Scientist: How does a nanobody grip a surface of strands and loops where nonpolar side chains lie among charged and polar ones? That is the problem posed by our target, a PrcB C-terminal domain-containing protein from Dethiobacter alkaliphilus.

The target sequence is: MDWAESTKYQSGVFATTHAGQNVYLLAAGPCPSGGYRVTAKPAPQLPDTVEYKIEGPKTDEMVIQILTYPYELVLSTKPLQFVRLENNKRQAVEPQQKPPLPSR

The starting nanobody, numbered sequentially rather than by an antibody scheme, is: QVQLQESGGGLVQAGGSLRLSCTASGRTIDPNGTGWFRQAPGKEREFVATVRLLGGSTDYADSVKGRFTISRDNAKNTVYLQMNSLKPEDTAVYYCAASITRSGLRAEDYDYWGQGTQVTVSS

The predicted pose of the binder on its target:
Amino acid sequence: MDWAESTKYQSGVFATTHAGQNVYLLAAGPCPSGGYRVTAKPAPQLPDTVEYKIEGPKTDEMVIQILTYPYELVLSTKPLQFVRLENNKRQAVEPQQKPPLPSR
Amino acid sequence: QVQLQESGGGLVQAGGSLRLSCTASGRTIDPNGTGWFRQAPGKEREFVATVRLLGGSTDYADSVKGRFTISRDNAKNTVYLQMNSLKPEDTAVYYCAASITRSGLRAEDYDYWGQGTQVTVSS
Repeated sequence: MDWAESTKYQSGVFATTHAGQNVYLLAAGPCPSGGYRVTAKPAPQLPDTVEYKIEGPKTDEMVIQILTYPYELVLSTKPLQFVRLENNKRQAVEPQQKPPLPSR
Repeated sequence: QVQLQESGGGLVQAGGSLRLSCTASGRTIDPNGTGWFRQAPGKEREFVATVRLLGGSTDYADSVKGRFTISRDNAKNTVYLQMNSLKPEDTAVYYCAASITRSGLRAEDYDYWGQGTQVTVSS
């Protein structure tokens, strides 16, 4: 939990290990308002592959006008591959290992 | 290929209890949330309960609160739905569903589905 909140500030896929599982953060990075979200689904025809996208607020949605940093979490005991969907394009995204920062 | 397997359905008298089980096989990305939905004949599939791996939080449909309990056994990769004080209106096909992200209350939030198990509650 704290790892996600400290890692969400840049766009990308970030990885750490927790309790024997890979933990992946799919981060949008900075977004100009509320109402942005990250959605993720298993890729339909690829094993161990997650497709994700970043969607803004709907046209008629009322949103708070502050910076936000939306993300999603994906857990797996095995390594995963990630593809970002953007404007009808598919882009492979390599997870960056980002272990929890030592606090003291 | 079915990756979630439900069991424990059957016929029970009103006021009775059943426990449904959902076991995931090893071909799926590990679920971050697992839940139950149900569908009665002629009705839309409706949310029943969900449990999340991180933090163990749960949510229930109002119609089942206090009567149903969802739980997870990580060692067996199994999620249970304990159904007590069953009513004839609980009669439905019950579906297990799993999400690779934090699960919500809508069917579209779920990525994997079981085949369903029939629960019939007689009056």

Colleague: Every structure and binding effect here is a prediction, not an experimental result. At the start, the binder's CDR1 loop lies along target Leu73 to Leu80, CDR2 meets target Leu73 and Leu75, and CDR3 covers the area around target Pro42. Each variant swaps binder residues in the best design so far, the baseline, and is compared with it.

Scientist: What does N32M+I100M do?

Colleague: It ranks far lower. In the baseline, Asn32 in CDR1 hydrogen-bonds to the backbone of target Leu73 and rests on target Leu75, while Ile100 in CDR3 fits against target Ala40, Lys41, Pro42 and Val50. The variant has no reliable placement, so neither methionine can be singled out.

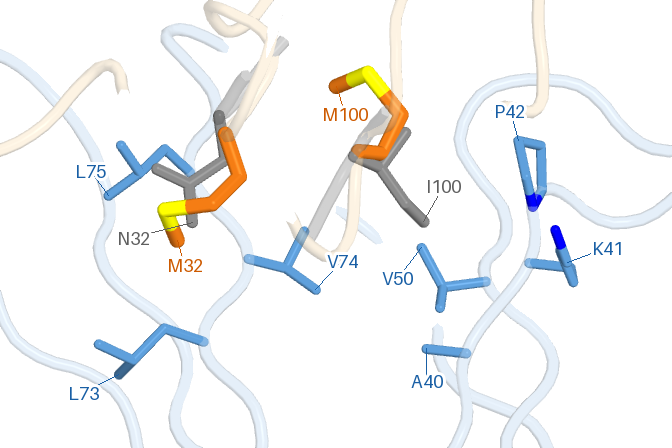
N32M+I100M is laid onto the earlier pose near target Pro42, Val50 and Leu75, with old side chains gray, new ones orange and target residues blue. Here and below, any dashes link polar atoms that lie close in one sampled model; some don't hold up in repeat predictions, and the text doesn't count them.

Scientist: And Y110L+D111G, in CDR3?

Colleague: That is predicted to be very harmful. Binder Tyr110 only grazes target Lys41, but Asp111 forms a salt bridge with it and touches target Pro42. Glycine gives up that charge and loosens the backbone, which may explain why no convincing complex emerges, though Leu110 could contribute.

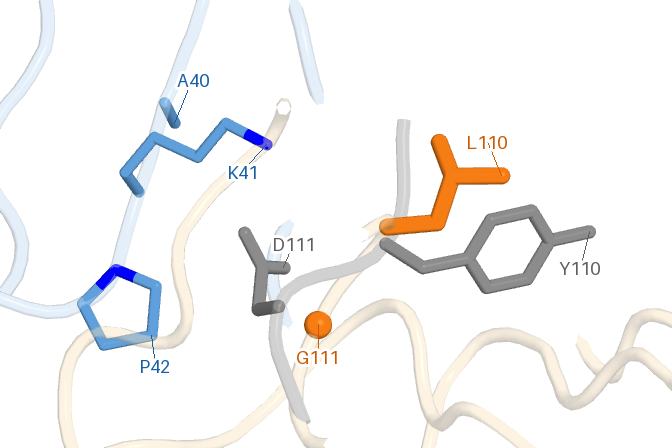
Y110L+D111G is overlaid on the earlier pose beside target Ala40, Lys41 and Pro42.

Scientist: How about T28S+I100Y?

Colleague: It ranks much lower. Thr28 in CDR1 hardly reaches target Lys78, whereas Ile100 is closely engaged around target Pro42. Tyrosine may be too bulky there, but with paired swaps and an uncertain binding geometry, that is only an inference.

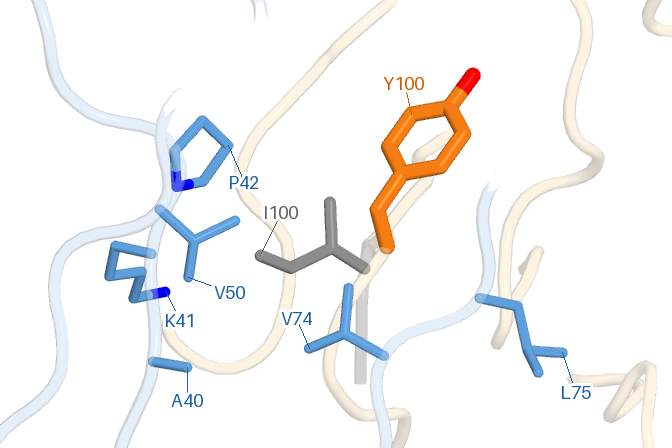
I100Y is placed on the earlier pose near target Lys41, Pro42 and Val50.

Scientist: What happens with D30I+I100Y?

Colleague: This also falls far lower in rank. Asp30 in CDR1 hydrogen-bonds to target Gln21 and Thr77, which an isoleucine side chain cannot do, and Ile100 is again replaced. The variant's position is too uncertain to show which swap matters.

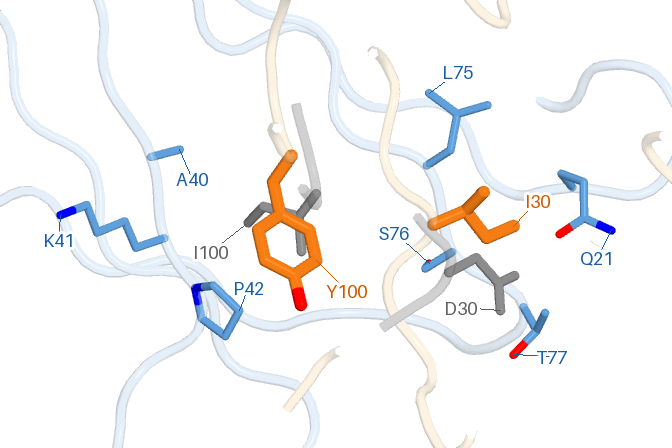
D30I+I100Y is shown with target Gln21, Pro42 and Thr77.

Scientist: What about G33A+L53H?

Colleague: It is predicted to be helpful and becomes the baseline. Binder position 33, in CDR1, has no lasting target contact as either glycine or alanine. In CDR2, Leu53 lies against target Leu75, while His53 merely brushes it. These contacts don't explain the gain.

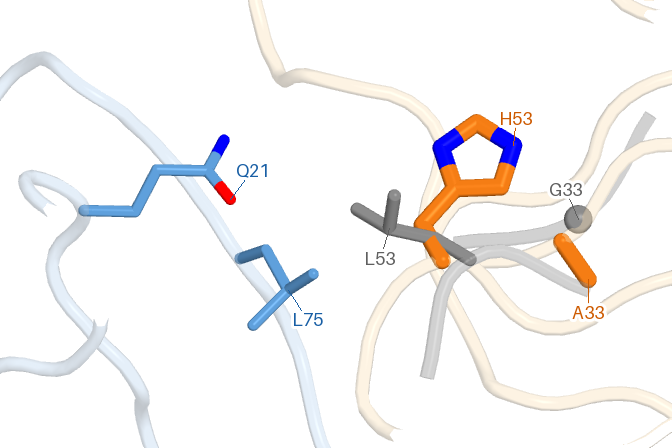
G33A+L53H is shown with target Gln21 and Leu75.

Scientist: And N32V by itself?

Colleague: The swap is predicted to be very harmful. Valine's side chain cannot make Asn32's hydrogen bond to the backbone of target Leu73, and it branches close to the main chain. That shape may fit too poorly beside target Leu75 to repay the lost bond, though there is no trustworthy complex to check.

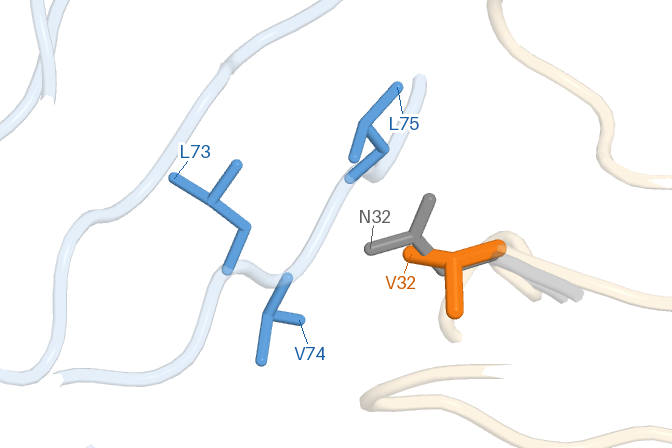
N32V appears beside target Leu73, Val74 and Leu75.

Scientist: What does E108Q do in CDR3?

Colleague: It is predicted to be harmless, ranking about the same, so the baseline keeps Glu108. Both residues make a backbone hydrogen bond to target Lys41, suggesting that the side-chain charge matters little here.

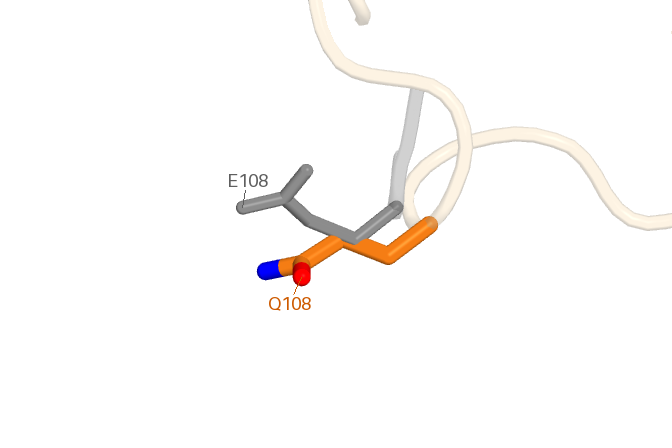
E108Q is shown with no target residue near enough to draw.

Scientist: How does I29L fare?

Colleague: It ranks lower. In this baseline, Ile29 in CDR1 touches target Pro42, Val50 and Leu80, and leucine keeps all but Val50. Since the two side chains are isomers, the position of the branch probably decides how well they fill this nonpolar patch.

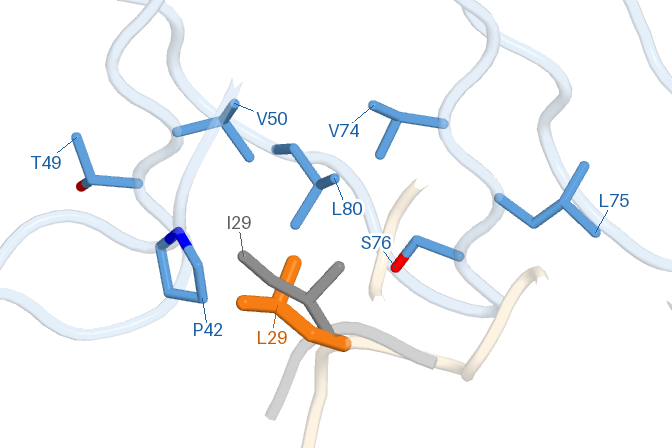
I29L is shown among target Pro42, Val50 and Leu80.

Scientist: And D30I alone?

Colleague: That ranks higher and is carried forward. Asp30 hydrogen-bonds to target Gln21 and the Thr77 backbone. Ile30 instead nestles against target Gln21, Leu75, Ser76 and Thr77, and its backbone bonds to that of Leu75. Binder Thr28 gains hydrogen bonds to target Asp48 and the Thr77 backbone, while Ile29 loses target Pro42. Nonpolar packing seems to help CDR1 pair with the target's main chain. In hindsight, tyrosine is the likelier problem in D30I+I100Y.

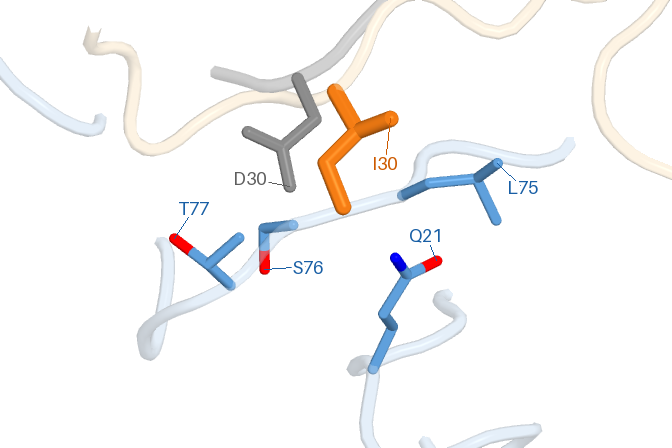
D30I appears with target Gln21, Leu75, Ser76 and Thr77.

Scientist: What about I29T+Y112L?

Colleague: The pair is predicted to be strongly harmful. Ile29 leans on target Leu80, and Tyr112 in CDR3 on target Pro42. A smaller, polar threonine and the loss of an aromatic ring could each weaken that packing, but the variant cannot be placed with any certainty.

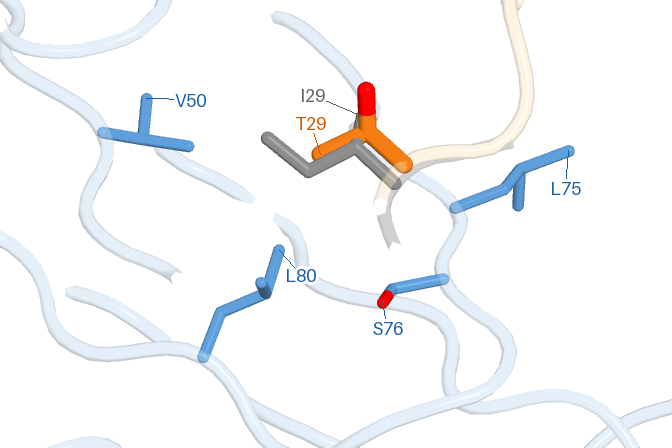
I29T is shown near target Val50, Leu75, Ser76 and Leu80.

Scientist: And I100T on its own?

Colleague: It ranks far lower. Ile100 covers target Ala40, Lys41, Pro42 and Val50, and with threonine no dependable binding arrangement remains. Threonine keeps the branching but is shorter and carries a hydroxyl, so this patch appears to need more nonpolar bulk.

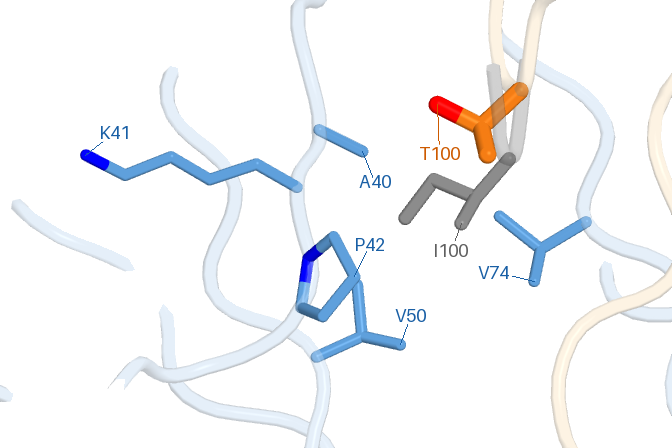
I100T appears beside target Ala40, Lys41, Pro42 and Val50.

Scientist: What happens with R27I+N32L, in CDR1?

Colleague: This variant is predicted to be helpful, and both swaps join the baseline. Arg27 scarcely meets target Thr77, whereas Ile27 makes a backbone hydrogen bond to it. Leu32 stays against target Leu75 without asparagine's bond to target Leu73, so that bond seems dispensable here. Meanwhile, binder Thr28 loses target Asp48, and His53 its packing on target Leu75. Neither swap can take the credit alone.

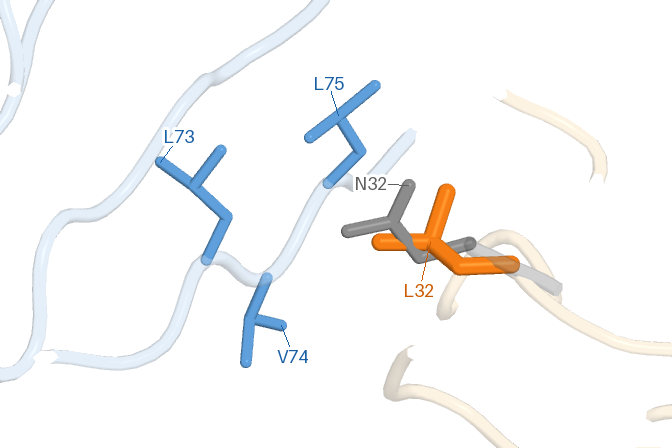
N32L is shown with target Leu73, Val74 and Leu75.

Scientist: How does I30T compare?

Colleague: It ranks lower. Thr30 keeps the backbone pairing with target Leu75 and adds a hydrogen bond to target Gln21, but loses isoleucine's contact with target Ser76 and Thr77. As with aspartate, a polar bond seems worth less here than broad packing.

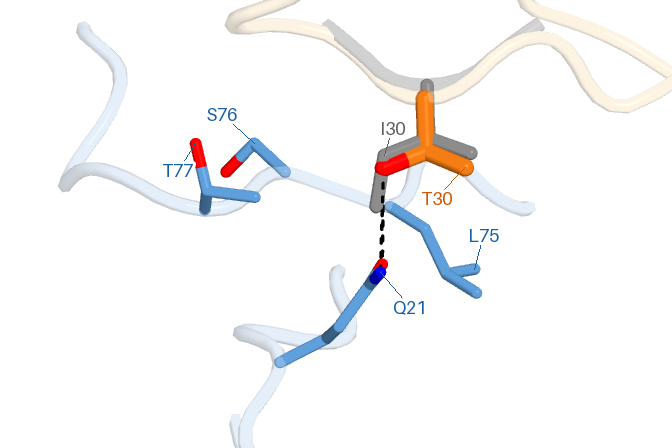
I30T appears beside target Gln21, Leu75, Ser76 and Thr77.

Scientist: And I27S+I100V?

Colleague: That is predicted to be very harmful. Ser27 loses the backbone bond to target Thr77. Ile100 sits against target Lys41, Pro42 and Val50, while the shorter valine only skims target Pro42, Leu73 and Val74. Binder Glu108 and Asp111 also lose their bonds to target Lys41, suggesting that CDR3 slips, and new contacts in the other loops don't compensate.

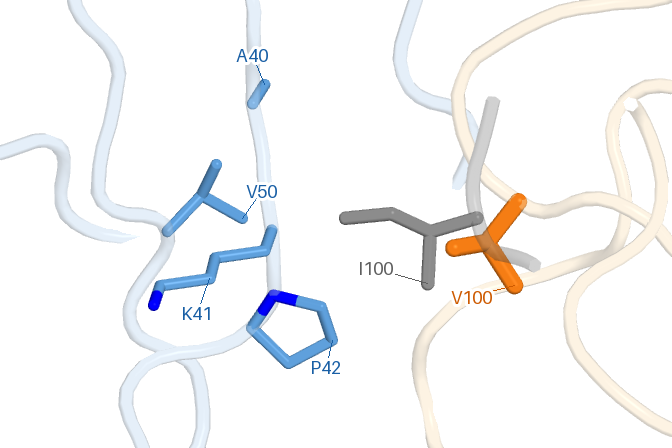
I100V is shown with target Ala40, Lys41, Pro42 and Val50.

Scientist: What does I100T+D109R do?

Colleague: It ranks much lower. Thr100 abandons isoleucine's patch and just grazes target Leu73. Asp109 lightly touches target Lys41, but Arg109 finds no stable partner, and the bonds from Glu108 and Asp111 to that lysine vanish. Charge repulsion may contribute, although I100T alone is already very harmful in an earlier baseline.

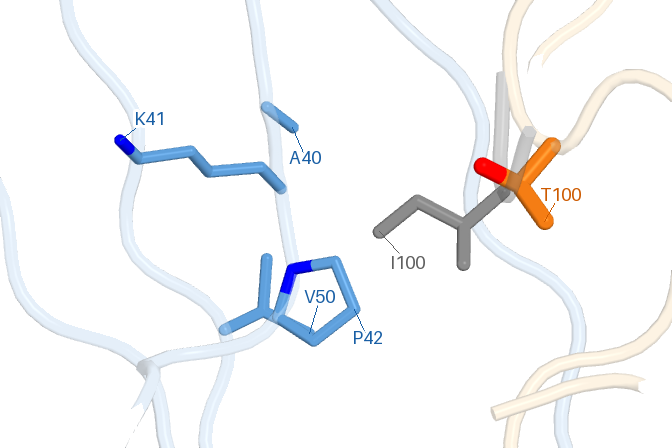
I100T is drawn near target Ala40, Lys41, Pro42 and Val50.

Scientist: How about I100L+T101S?

Colleague: These swaps are predicted to be strongly harmful together. Ser101 preserves threonine's contact with target Glu72, but Leu100 keeps only target Pro42, losing Lys41 and Val50. Binder Asp111 and Tyr112 also come off that proline, though Leu54 gains target Leu75. The losses suggest that shape matters at position 100 as well as nonpolar character.

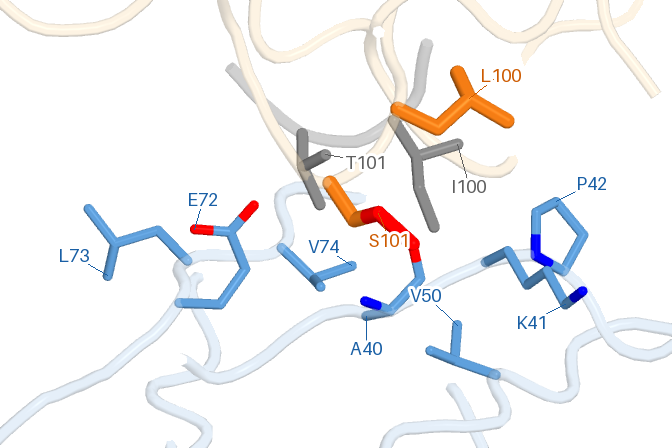
I100L+T101S appears with target Lys41, Pro42, Val50 and Glu72.

Scientist: And L32H+Y112L?

Colleague: It ranks far lower. The more polar His32 loses leucine's hold on target Leu75, and Leu112 hardly reaches target Pro42, where tyrosine rests. Binder Glu108 also loses its bond to target Lys41. Aromatic rings often sit well on proline, which may be why both variants containing Y112L do poorly, but neither isolates it.

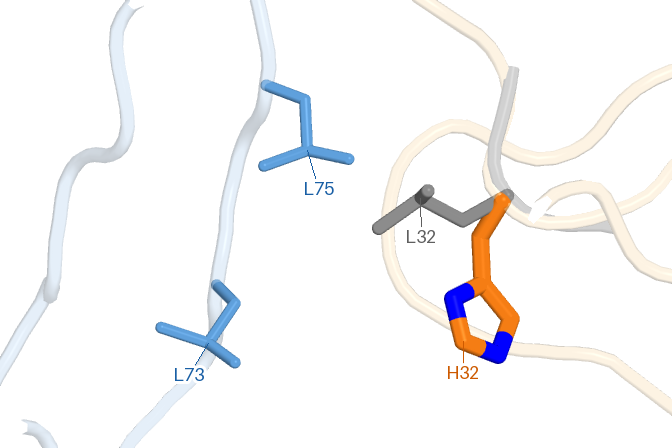
L32H is shown beside target Leu73 and Leu75.

Scientist: What about T28S+I100V?

Colleague: It is predicted to be very harmful. Like threonine, Ser28 pairs with the backbone of target Thr77 and touches target Lys78, and it adds a hydrogen bond to target Asp48. Val100 retains only target Pro42, while binder Ile27 and Glu108 lose their backbone bonds to the target. Reduced packing by valine is a plausible cause, though serine may share the blame.

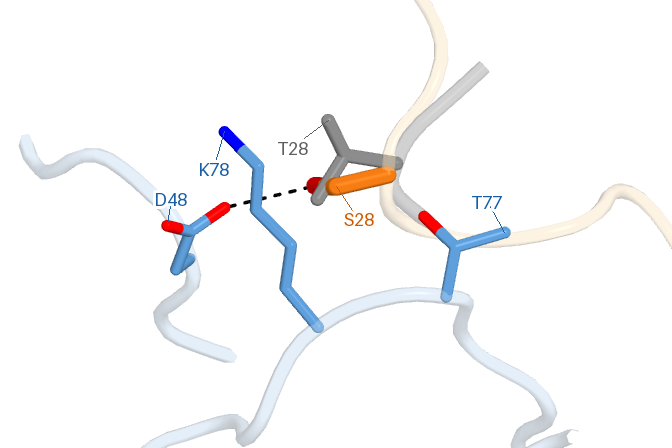
T28S appears with target Asp48, Thr77 and Lys78.

Scientist: Which design is best overall?

Colleague: The one carrying R27I+D30I+N32L+G33A+L53H, which ranks far higher than the start and has a confidently predicted interface. Its sequence is: QVQLQESGGGLVQAGGSLRLSCTASGITIIPLATGWFRQAPGKEREFVATVRHLGGSTDYADSVKGRFTISRDNAKNTVYLQMNSLKPEDTAVYYCAASITRSGLRAEDYDYWGQGTQVTVSS

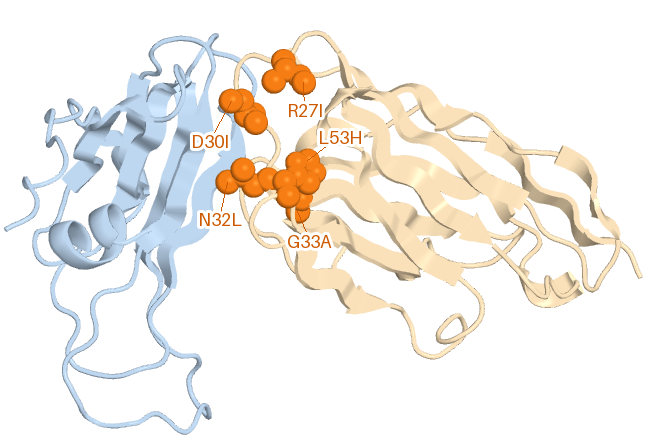
The whole final complex shows the target in pale blue, the binder in pale orange and side chains that differ from the start as orange spheres.

Scientist: So what does this target want from a binder?

Colleague: The predictions favor a largely nonpolar CDR1 that bonds through its backbone to target Leu75 and Thr77. Binder Ile27 and Thr28 hold target Thr77, Ile29 meets target Leu80, Ile30 spreads over target Gln21 and Leu75 to Thr77, and Leu32 covers target Leu75. Leucine at binder position 29, aspartate or threonine at 30, and valine at 32 are disfavored.

In CDR3, they favor Ile100 against target Lys41, Pro42 and Val50, supported by an acidic Asp111 for that lysine and an aromatic Tyr112 for that proline, although the case for those supporting residues rests on paired swaps. Binder position 108 tolerates losing its charge. Above all, the predictions argue against replacing Ile100: only threonine is tested alone, but every variant with a smaller, larger, more polar or differently shaped side chain there ranks far lower.